Side-chain preferences of an antibody Fv modelled against the stress protein CsbD

A histidine flanked by acidic residues is the landmark of the surface considered here, on the general stress protein CsbD from Hyphomicrobiaceae. It lies at the start of a helix, just after a short loop and a preceding helix rich in serine and glutamine. All structures and binding outcomes described here are computational predictions, not experimental measurements.

The target sequence is: MTDNAQAQKNTQTNTASPSGMRGEIEQKWGKFSHQEIRALKDNADLVSQVQSKYSLDHEEAKREVDAFANGRQL

The starting Fv is: VH: EVQLQQSGPELVKPGASVKVSCKASGYTFTNYAIYWVKQNHGESLEWIAYILPYYDETFYNQKFQGKATVTLDKSSSTAFMHLNSLTSEDSAVYYCARAHRGLDFWGQGTLVTVSA VL: QAVVTQESALTTSPGETVTLTCRSSTGVDASRMTVNWVQEKPDHLFSGLIGVDNYRAPGVPARFSGSLTGDKAVLTITGAQTEDEAIYFCALQHDNVPVFGGGTKLTVL

The two are predicted to dock like this:
């Protein structure tokens, strides 16, 4: 018979610091604010922001982000 | 040899528009940001905007939104800045500059004179 | 809005060490900010000098160095030369917004 289990969605409303991959961004690239990290849309956006904040060329920024991400997506 | 060659001086009347060009050579154009900078009265500098050519992304100083529009042509390795509705306060020298860990190479500047 | 302040003018002599300073009205935070130093020589000839993490732009002599500590950014010219006579601008950037100082006119006599 059907099981009634609705997956419990736990919405946290009080997150002080980024966690997971976004928390790792804070550790690797200190020029980002928490708000900026939360606003990142995808890995391409991270490349652009790293390029802007560190005045890197695109290839340097992409290499750093690709190595950091190790196949993960934001 | 990295070079940024800007278009020549402009003498225009109030209310006109100008389009300044910045042709890059000696490097891969899409790999580096281009910044636009205004030099007022021969001394003070203001950032106008920058463009990241790889994704064609533009970022503006809020003071220049509505005044300046930055575009590019990847095939000619050229960045452009359009200034509209010019007044005497827009009379200045305008620069493009390449960013690599700072603004390392600059164009020669484009003098814009707005005279009644 | 942040205001970036530099000495308006300094005078030095060949062979002397001179320091130029760059301060923000909101303070300097080396962990969140970058500094870029540029040189303007006569007829609007701009070139980069010192950038992010004290990167020395191509062709810049080793006598130019920078620091970003405490409440200020500093450009140091160790053993100034007559060709160093120029106007020096700093730009302080945080939140992707560069703000230029007013420039320092360096005279080398």
């Amino acid at each position: 018979m059907t099981d009634n289990a609705q997956a419990q969605k736990n919405t946290q409303t009080n997150t002080a610091s980024p966690s997971g991959m976004r928390g790792e961004i804070e550790q690797k690239w200190g020029k980002f604010s928490h708000q900026e990290i939360r606003a990142l849309k995808d890995n391409a956006d991270l490349v652009s922001q790293v390029q802007s904040k560190y005045s890197l060329d695109h290839e340097e920024a992409k290499r750093e982000v690709d190595a950091f991400a190790n196949g993960r997506q934001l | 040899e990295v070079q940024l060659q800007q278009s020549g001086p402009e003498l225009v009347k109030p209310g006109a528009s100008v389009k300044v060009s910045c042709k890059a050579s000696g490097y891969t154009f899409t790999n580096y940001a281009i910044y636009w900078v205004k030099q007022n009265h021969g001394e003070s500098l203001e950032w106008i905007a920058y463009i990241l050519p790889y994704y064609d992304e533009t970022f503006y100083n809020q003071k220049f939104q509505g005044k300046a529009t930055v575009t590019l042509d990847k095939s000619s390795s050229t960045a452009f800045m359009h200034l509209n509705s010019l007044t005497s306060e827009d009379s200045a020298v305008y620069y493009c500059a390449r960013a690599h860990r700072g603004l390392d190479f600059w164009g020669q500047g484009t003098l814009v004179t707005v005279s009644a | 809005q942040a205001v970036v302040t530099q000495e308006s003018a300094l005078t030095t002599s060949p062979g002397e060490t001179v320091t130029l300073t760059c301060r923000s009205s909101t303070g300097v935070d080396a962990s969140r900010m970058t500094v870029n130093w540029v040189q303007e020589k006569p007829d609007h000839l701009f070139s980069g000098l010192i950038g992010v993490d004290n990167y020395r732009a191509p062709g810049v002599p080793a006598r130019f160095s920078g620091s970003l500590t405490g409440d200020k950014a500093v450009l140091t010219i160790t053993g100034a030369q007559t060709e160093d006579e120029a106007i020096y601008f700093c730009a302080l950037q945080h939140d992707n917004v560069p703000v230029f100082g007013g420039g320092t006119k360096l005279t080398v006599l």

Heavy- and light-chain residues carry the prefixes H: and L:, target residues carry none, and numbering is sequential along each chain. Each variant is compared with the parent sequence, the best design up to that point. Its mutations are carried forward only if it ranks higher.

The first variant combines H:Tyr35→Gly, at a residue that grazes Ser52, with L:Asp95→Glu, at an acid lying close to the like-charged Glu36. It ranks far lower than the starting design, and no reliable pose is obtained. Glycine may leave a cavity beneath the heavy-chain loops, while glutamate preserves the charge conflict, but the two effects cannot be separated.

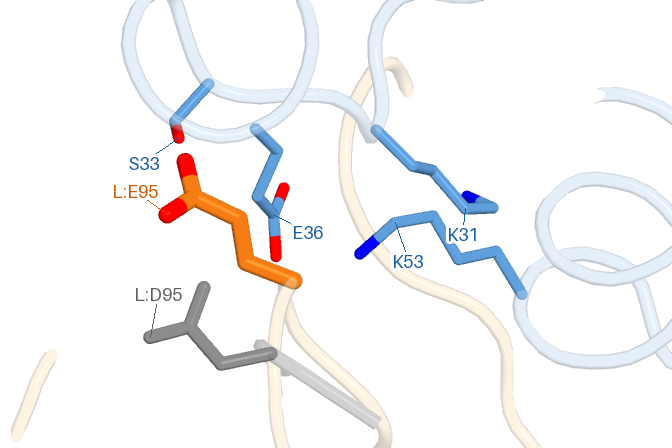
L:Asp95→Glu is shown with Lys31, Ser33, Glu36 and Lys53, with the old side chain in gray, the new one in orange and the target in blue. Dashes in these pictures mark polar contacts in a single prediction; some don't hold up in repeat predictions, and the text doesn't count them.

H:Asn31→Asp is next paired with H:Gly102→Lys. The asparagine, in CDR-H1, lies against Asp57, His58 and Glu59 and hydrogen bonds to Gln51, Asp57 and the target backbone, while the glycine's backbone bonds to Ser55. This variant also ranks far lower. The model cannot place it with confidence, plausibly because aspartate brings negative charge to an acidic patch, or because lysine crowds a close backbone approach.

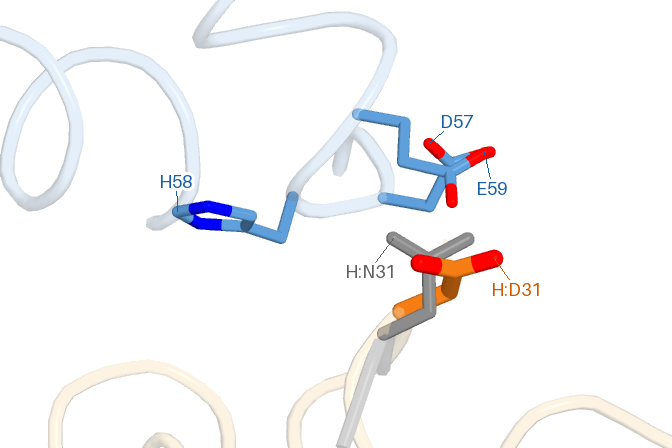
H:Asn31→Asp is laid onto the parent pose beside Asp57, His58 and Glu59.

H:Tyr35→Trp enlarges the residue at the edge of Ser52, and L:Arg32→Tyr replaces a CDR-L1 side chain resting on Lys31. Together they rank far lower. With no dependable pose to inspect, crowding by either new ring remains a conjecture.

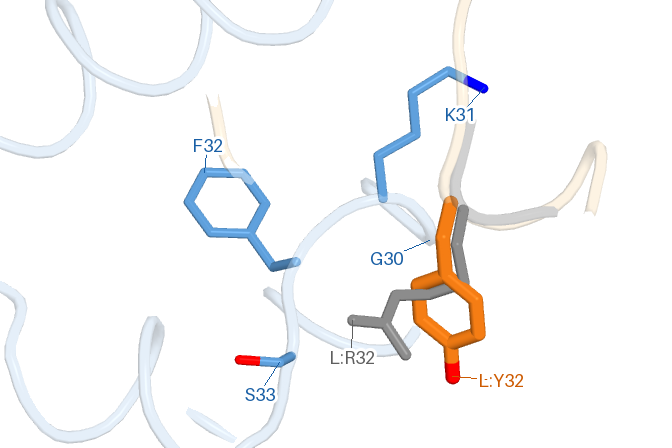
L:Arg32→Tyr is laid onto the parent pose near Gly30, Lys31, Phe32 and Ser33.

The following variant carries H:His100→Tyr and L:Thr34→Leu. The histidine, in CDR-H3, hydrogen bonds to Glu60, and the threonine lies against Lys31. The pair ranks higher and becomes the parent sequence. Tyrosine keeps the bond to Glu60 and also covers Leu56, Asp57 and Glu60, while leucine reaches beyond Lys31 to Lys53, Tyr54 and Ser55. The extra buried surface probably outweighs the loss of the H:Asn31 bond to Asp57 and of L:Arg32 packing on Lys31, although the share due to each mutation is unknown.

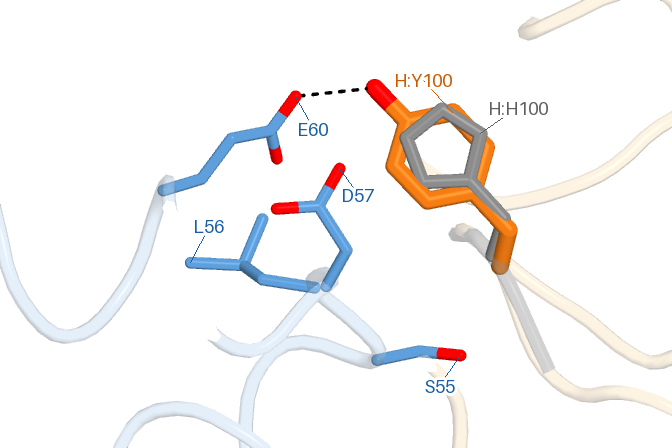
H:His100→Tyr is shown with Ser55, Leu56, Asp57 and Glu60.

H:Tyr50→Leu alters a CDR-H2 ring that both contacts Ser52 and hydrogen bonds to it, and L:Leu34→Tyr alters the newly installed leucine spanning Lys31 and Lys53 to Ser55. The result ranks lower. H:Leu50 makes no lasting contact, L:Tyr34 touches only Ser55, and the backbone bond from L:Ala30 to Lys31 disappears. H:Tyr55 picks up Val47, but this apparently does not compensate for the poorer fit at the mutated positions.

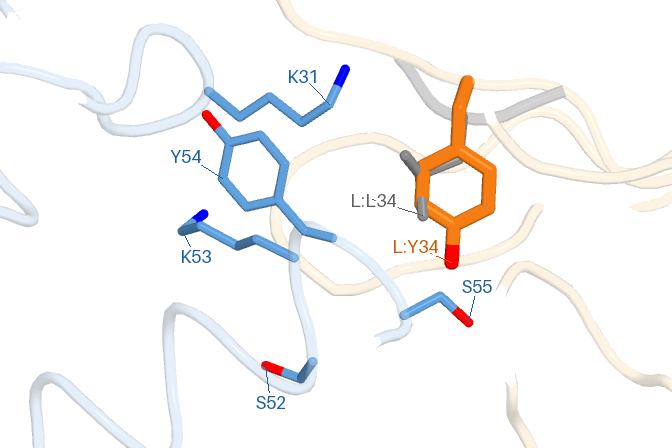
L:Leu34→Tyr is shown with Lys31 and the stretch from Ser52 to Ser55.

L:Arg32→Trp is made alone, at an arginine that now only skims the loop from Gly30 to Ser33. The variant ranks far lower and yields no credible pose. Since the arginine makes so little contact, difficulty in accommodating the rigid indole is a likelier cause than any lost interaction.

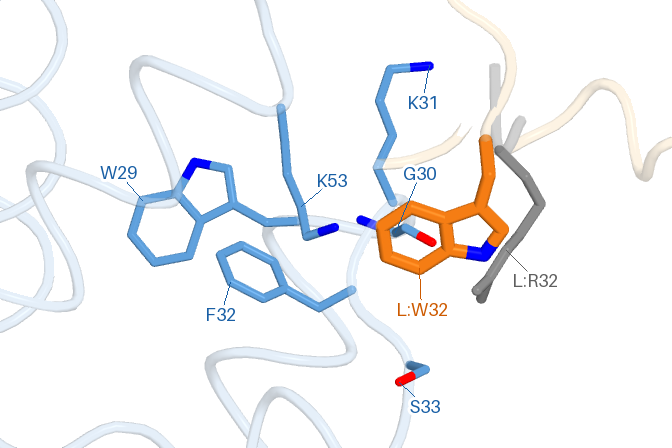
L:Arg32→Trp is laid onto the parent pose beside Trp29 to Ser33 and Lys53.

Its neighbour is changed by L:Ser31→Lys, where the serine has only glancing contact with Gly30 and Lys31. The ranking is essentially unchanged, so the parent sequence stands. The new residue hydrogen bonds to the target's Lys31 through its backbone, which suggests that the side chain itself adds little.

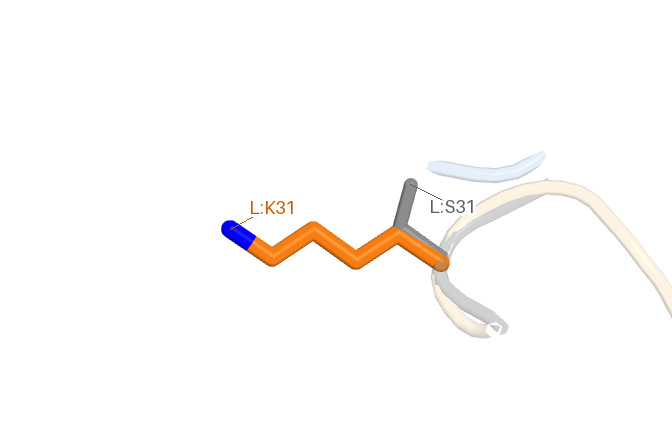
L:Ser31→Lys is shown with no target residue close enough to be drawn.

H:Tyr54→Trp enlarges a ring lying on His58, while L:Asn96→Arg replaces a CDR-L3 amide that bonds to Gln49 and touches Ser52. This combination ranks far lower. Tryptophan still meets His58, and H:Tyr55 gains contact with Ser48. The arginine lies against Gln49 and Ser52 but loses the hydrogen bond and brings its positive charge close to Lys53. That repulsion is a reasonable explanation, though the tryptophan may contribute.

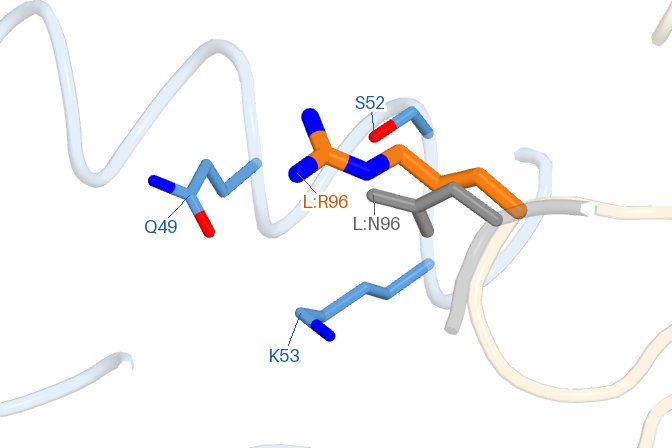
L:Asn96→Arg is shown with Gln49, Ser52 and Lys53.

L:Arg32→Thr shortens the side chain skirting Gly30 to Ser33, and L:Asp95→Gln removes the negative charge near Glu36. The variant ranks about level with the parent sequence and is not retained. Threonine brushes Gly30 and Lys31, glutamine settles against Glu36, and H:Tyr55 reaches Val47, while L:Asn96 loses its packing with Ser52. Unless opposing effects cancel, neither the arginine's charge nor the acidic clash seems to matter much.

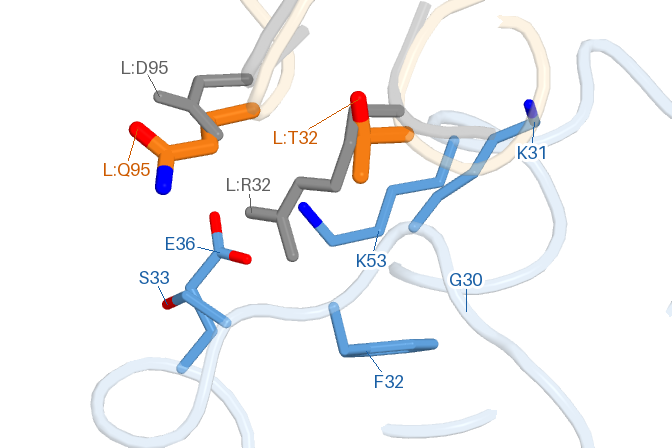
L:Asp95→Gln and L:Arg32→Thr are shown with Gly30 to Ser33, Glu36 and Lys53.

The single mutation L:Leu34→Val trims the side chain that covers Lys31, Lys53, Tyr54 and Ser55. It ranks lower. Valine touches only Lys31, just as the original threonine did. These short, β-branched residues appear unable to reach the Lys53 to Ser55 stretch, and the earlier tyrosine covers little of it despite its size, so leucine probably succeeds through shape as well as length.

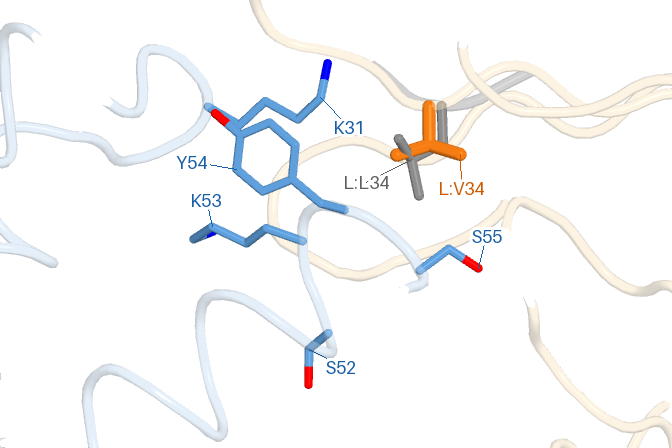
L:Leu34→Val is shown with Lys31 and Ser52 to Ser55.

H:Tyr54→Ser removes the ring from His58, and L:Ser31→Asp places an acid at the fringe of Gly30 and Lys31. A far lower ranking follows. The serine still touches His58 and the aspartate remains peripheral, but H:Asn31 loses its backbone bond to Gln51. The tyrosine may help to seat the adjacent CDR-H1 loop, although these small contact changes do not fully account for so large a fall.

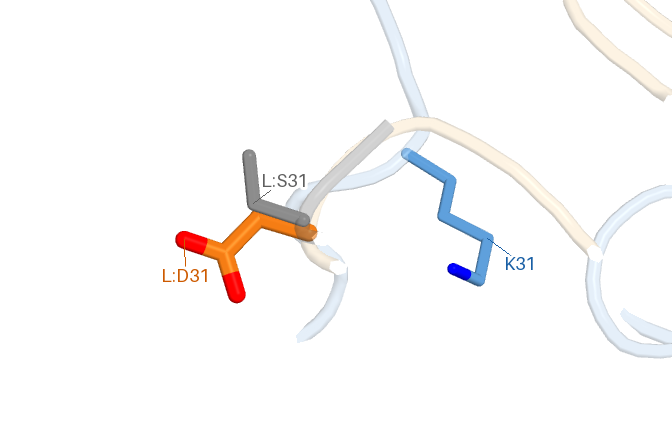
L:Ser31→Asp is shown with Lys31.

H:Asn31→Asp returns, now with L:Ser31→Thr. In the parent sequence the asparagine engages Gln51 and Asp57 to Glu59, whereas the serine hardly meets Gly30 and Lys31. The variant ranks lower, and the Fv adopts a different pose. H:Asp31 forms a salt bridge with Lys31 and a backbone bond with Gly30, and L:Thr31 ends up near Gly20 and Met21. Neither variant containing this aspartate reproduces the original pose, consistent with repulsion from Asp57 and Glu59, although the mutation is never tested alone.

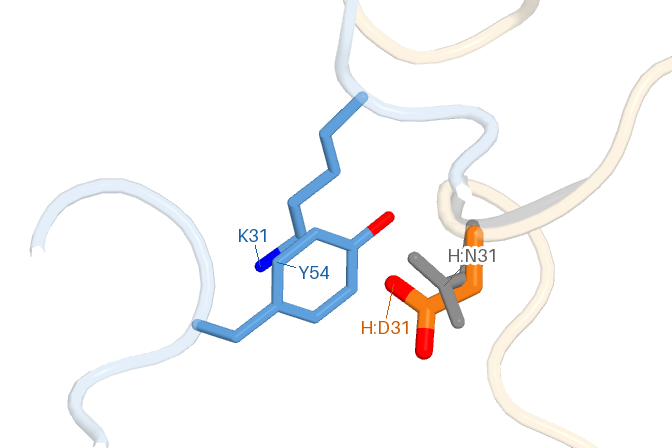
H:Asn31→Asp is shown near Lys31 and Tyr54, with the parent binder laid onto the new pose.

H:Tyr50→Ala strips away the ring and hydroxyl that engage Ser52. On its own, this mutation ranks lower. Alanine makes no persistent contact, and L:Asn96 no longer packs against Ser52, although H:Phe59 now meets Gln49 and Ser52. Leucine also loses contact here, so the position seems to need the reach of tyrosine, and perhaps its hydroxyl.

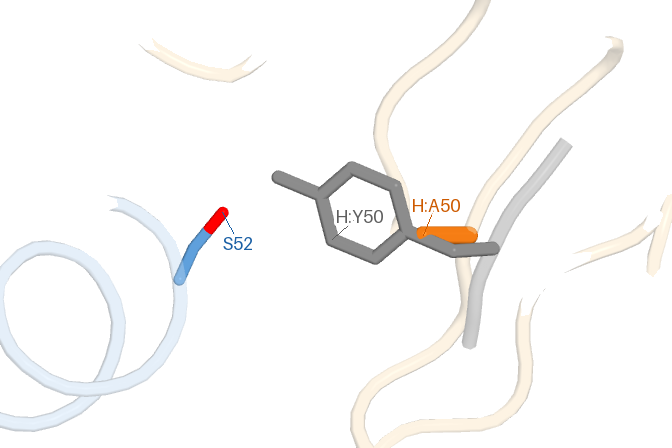
H:Tyr50→Ala is shown with Ser52.

H:Tyr32→Arg changes a CDR-H1 ring that rests against Asp57. The variant ranks higher and takes over as the parent sequence. Arginine maintains the packing and adds a salt bridge to Asp57, while H:Asn31 regains its hydrogen bond to that residue and gives up packing with His58. As this is the only mutation, the gain belongs to it, most likely because a positive side chain complements the acidic patch.

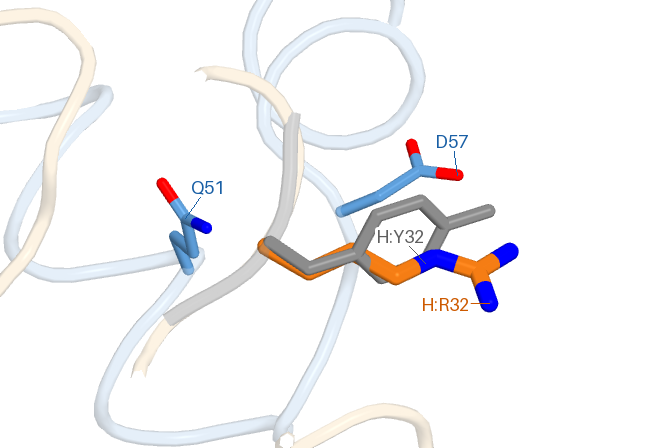
H:Tyr32→Arg is shown with Gln51 and Asp57.

L:Arg32→Trp is repeated in this new background, where the arginine hydrogen bonds to the backbone of Gly30 and Phe32. Once again it ranks far lower. The pose changes, leaving the tryptophan against Ser19. Every variant with an aromatic residue here fares badly while the one with threonine holds its rank, which points to ring bulk more than to the loss of arginine.

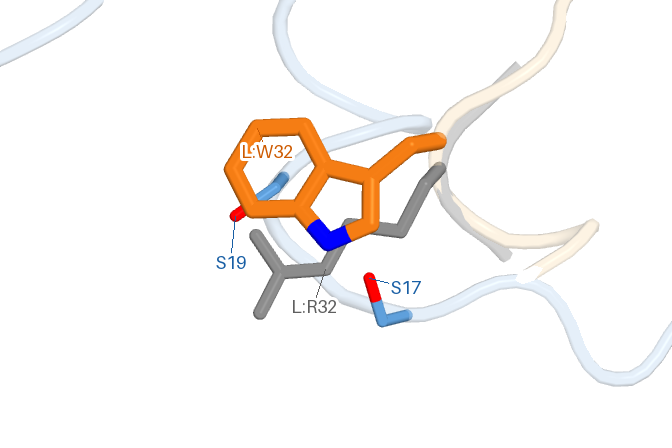
L:Arg32→Trp is shown near Ser17 and Ser19, with the parent binder laid onto the new pose.

H:Tyr55→Thr shrinks a CDR-H2 residue that contacts Ala44 and His58, and L:Ser31→Gly removes a side chain on the margin of Gly30 and Lys31. The pair ranks far lower, and its placement on the target is uncertain. Threonine is probably too short to span both target residues, though glycine could also loosen CDR-L1.

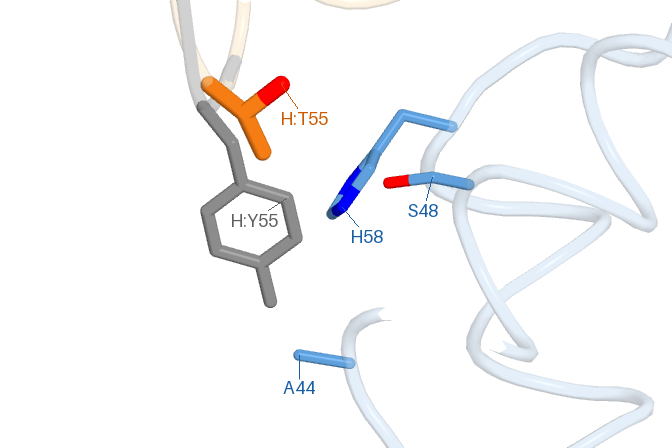
H:Tyr55→Thr is shown with Ala44, Ser48 and His58.

H:Glu57→Lys reverses the charge of a residue that hydrogen bonds to Ser48 and sits close to Asp45. It is accompanied by L:Val52→Ser, at a CDR-L2 position in faint contact with Tyr54 and Ser55. This variant ranks higher, and both mutations enter the parent sequence. Lysine keeps the bond to Ser48 and forms a salt bridge with Asp45, while the serine only grazes Tyr54. H:Tyr55 gains packing on Ser48 and a hydrogen bond to His58, and L:Leu34 loses Lys31. Turning repulsion into attraction is the most plausible cause, but no variant isolates it.

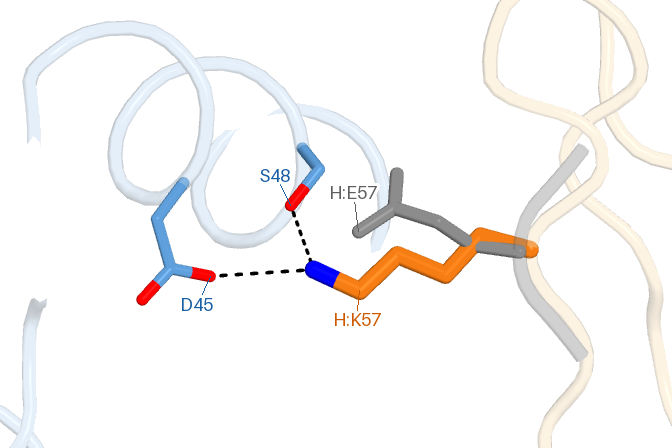
H:Glu57→Lys is shown with Asp45 and Ser48.

H:Leu52→Pro replaces the CDR-H2 leucine lying across Ser48 and Gln51. It ranks far lower. Proline has no stable contact with the target, and the damage spreads: H:Tyr50 stops packing on Ser52, H:Tyr55 stops packing on His58, and the H:Lys57 salt bridge to Asp45 breaks. The constrained proline backbone probably distorts the loop that presents all these residues.

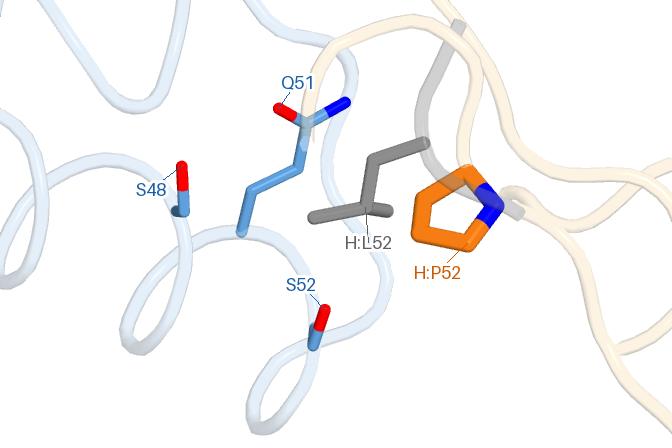
H:Leu52→Pro is shown with Ser48, Gln51 and Ser52.

The best design overall therefore carries H:Tyr32→Arg, H:Glu57→Lys, H:His100→Tyr, L:Thr34→Leu and L:Val52→Ser. It ranks far higher than the starting Fv, and its interface is predicted with confidence.

Its sequence is: VH: EVQLQQSGPELVKPGASVKVSCKASGYTFTNRAIYWVKQNHGESLEWIAYILPYYDKTFYNQKFQGKATVTLDKSSSTAFMHLNSLTSEDSAVYYCARAYRGLDFWGQGTLVTVSA VL: QAVVTQESALTTSPGETVTLTCRSSTGVDASRMLVNWVQEKPDHLFSGLIGSDNYRAPGVPARFSGSLTGDKAVLTITGAQTEDEAIYFCALQHDNVPVFGGGTKLTVL

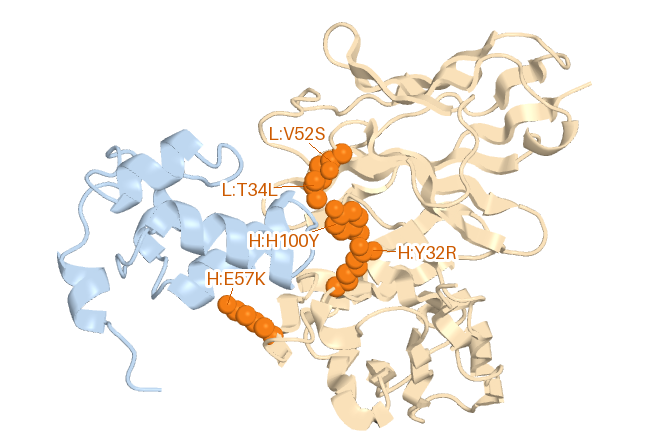
The final complex is shown with the target in pale blue, the binder in pale orange and the side chains that differ from the start as orange spheres.

The predictions favor a binder that answers this target's acidic residues with positive charge: arginine at H:32 for Asp57, lysine at H:57 for Asp45, and the original H:Arg101 for Glu60. Beside them, they favor a neutral asparagine at H:31, bonding to the backbone of His58 and Glu59, and tyrosine at H:100, covering Leu56 and Asp57 while bonding to Glu60. The backbone of H:Arg101 and H:Gly102 holds Ser55. The helix from Val47 to Ser52 and the nearby His58 are best met by an intact CDR-H2, with tyrosines at H:50, H:54 and H:55 and leucine at H:52. In the light chain, leucine at L:34 fits Lys53 to Ser55, and asparagine at L:96 bonds to both Gln49 and Lys53.

The same predictions argue against aromatic bulk at L:32, proline at H:52, and shorter side chains at H:50 or L:34. With less certainty, because the evidence comes from paired mutations, they disfavor an acid at H:31, a positive charge at L:96 beside Lys53, and replacement of H:Tyr35, H:Tyr54, H:Tyr55 or H:Gly102. Lysine at L:31, or threonine at L:32 together with glutamine at L:95, is tolerated without any predicted gain in binding.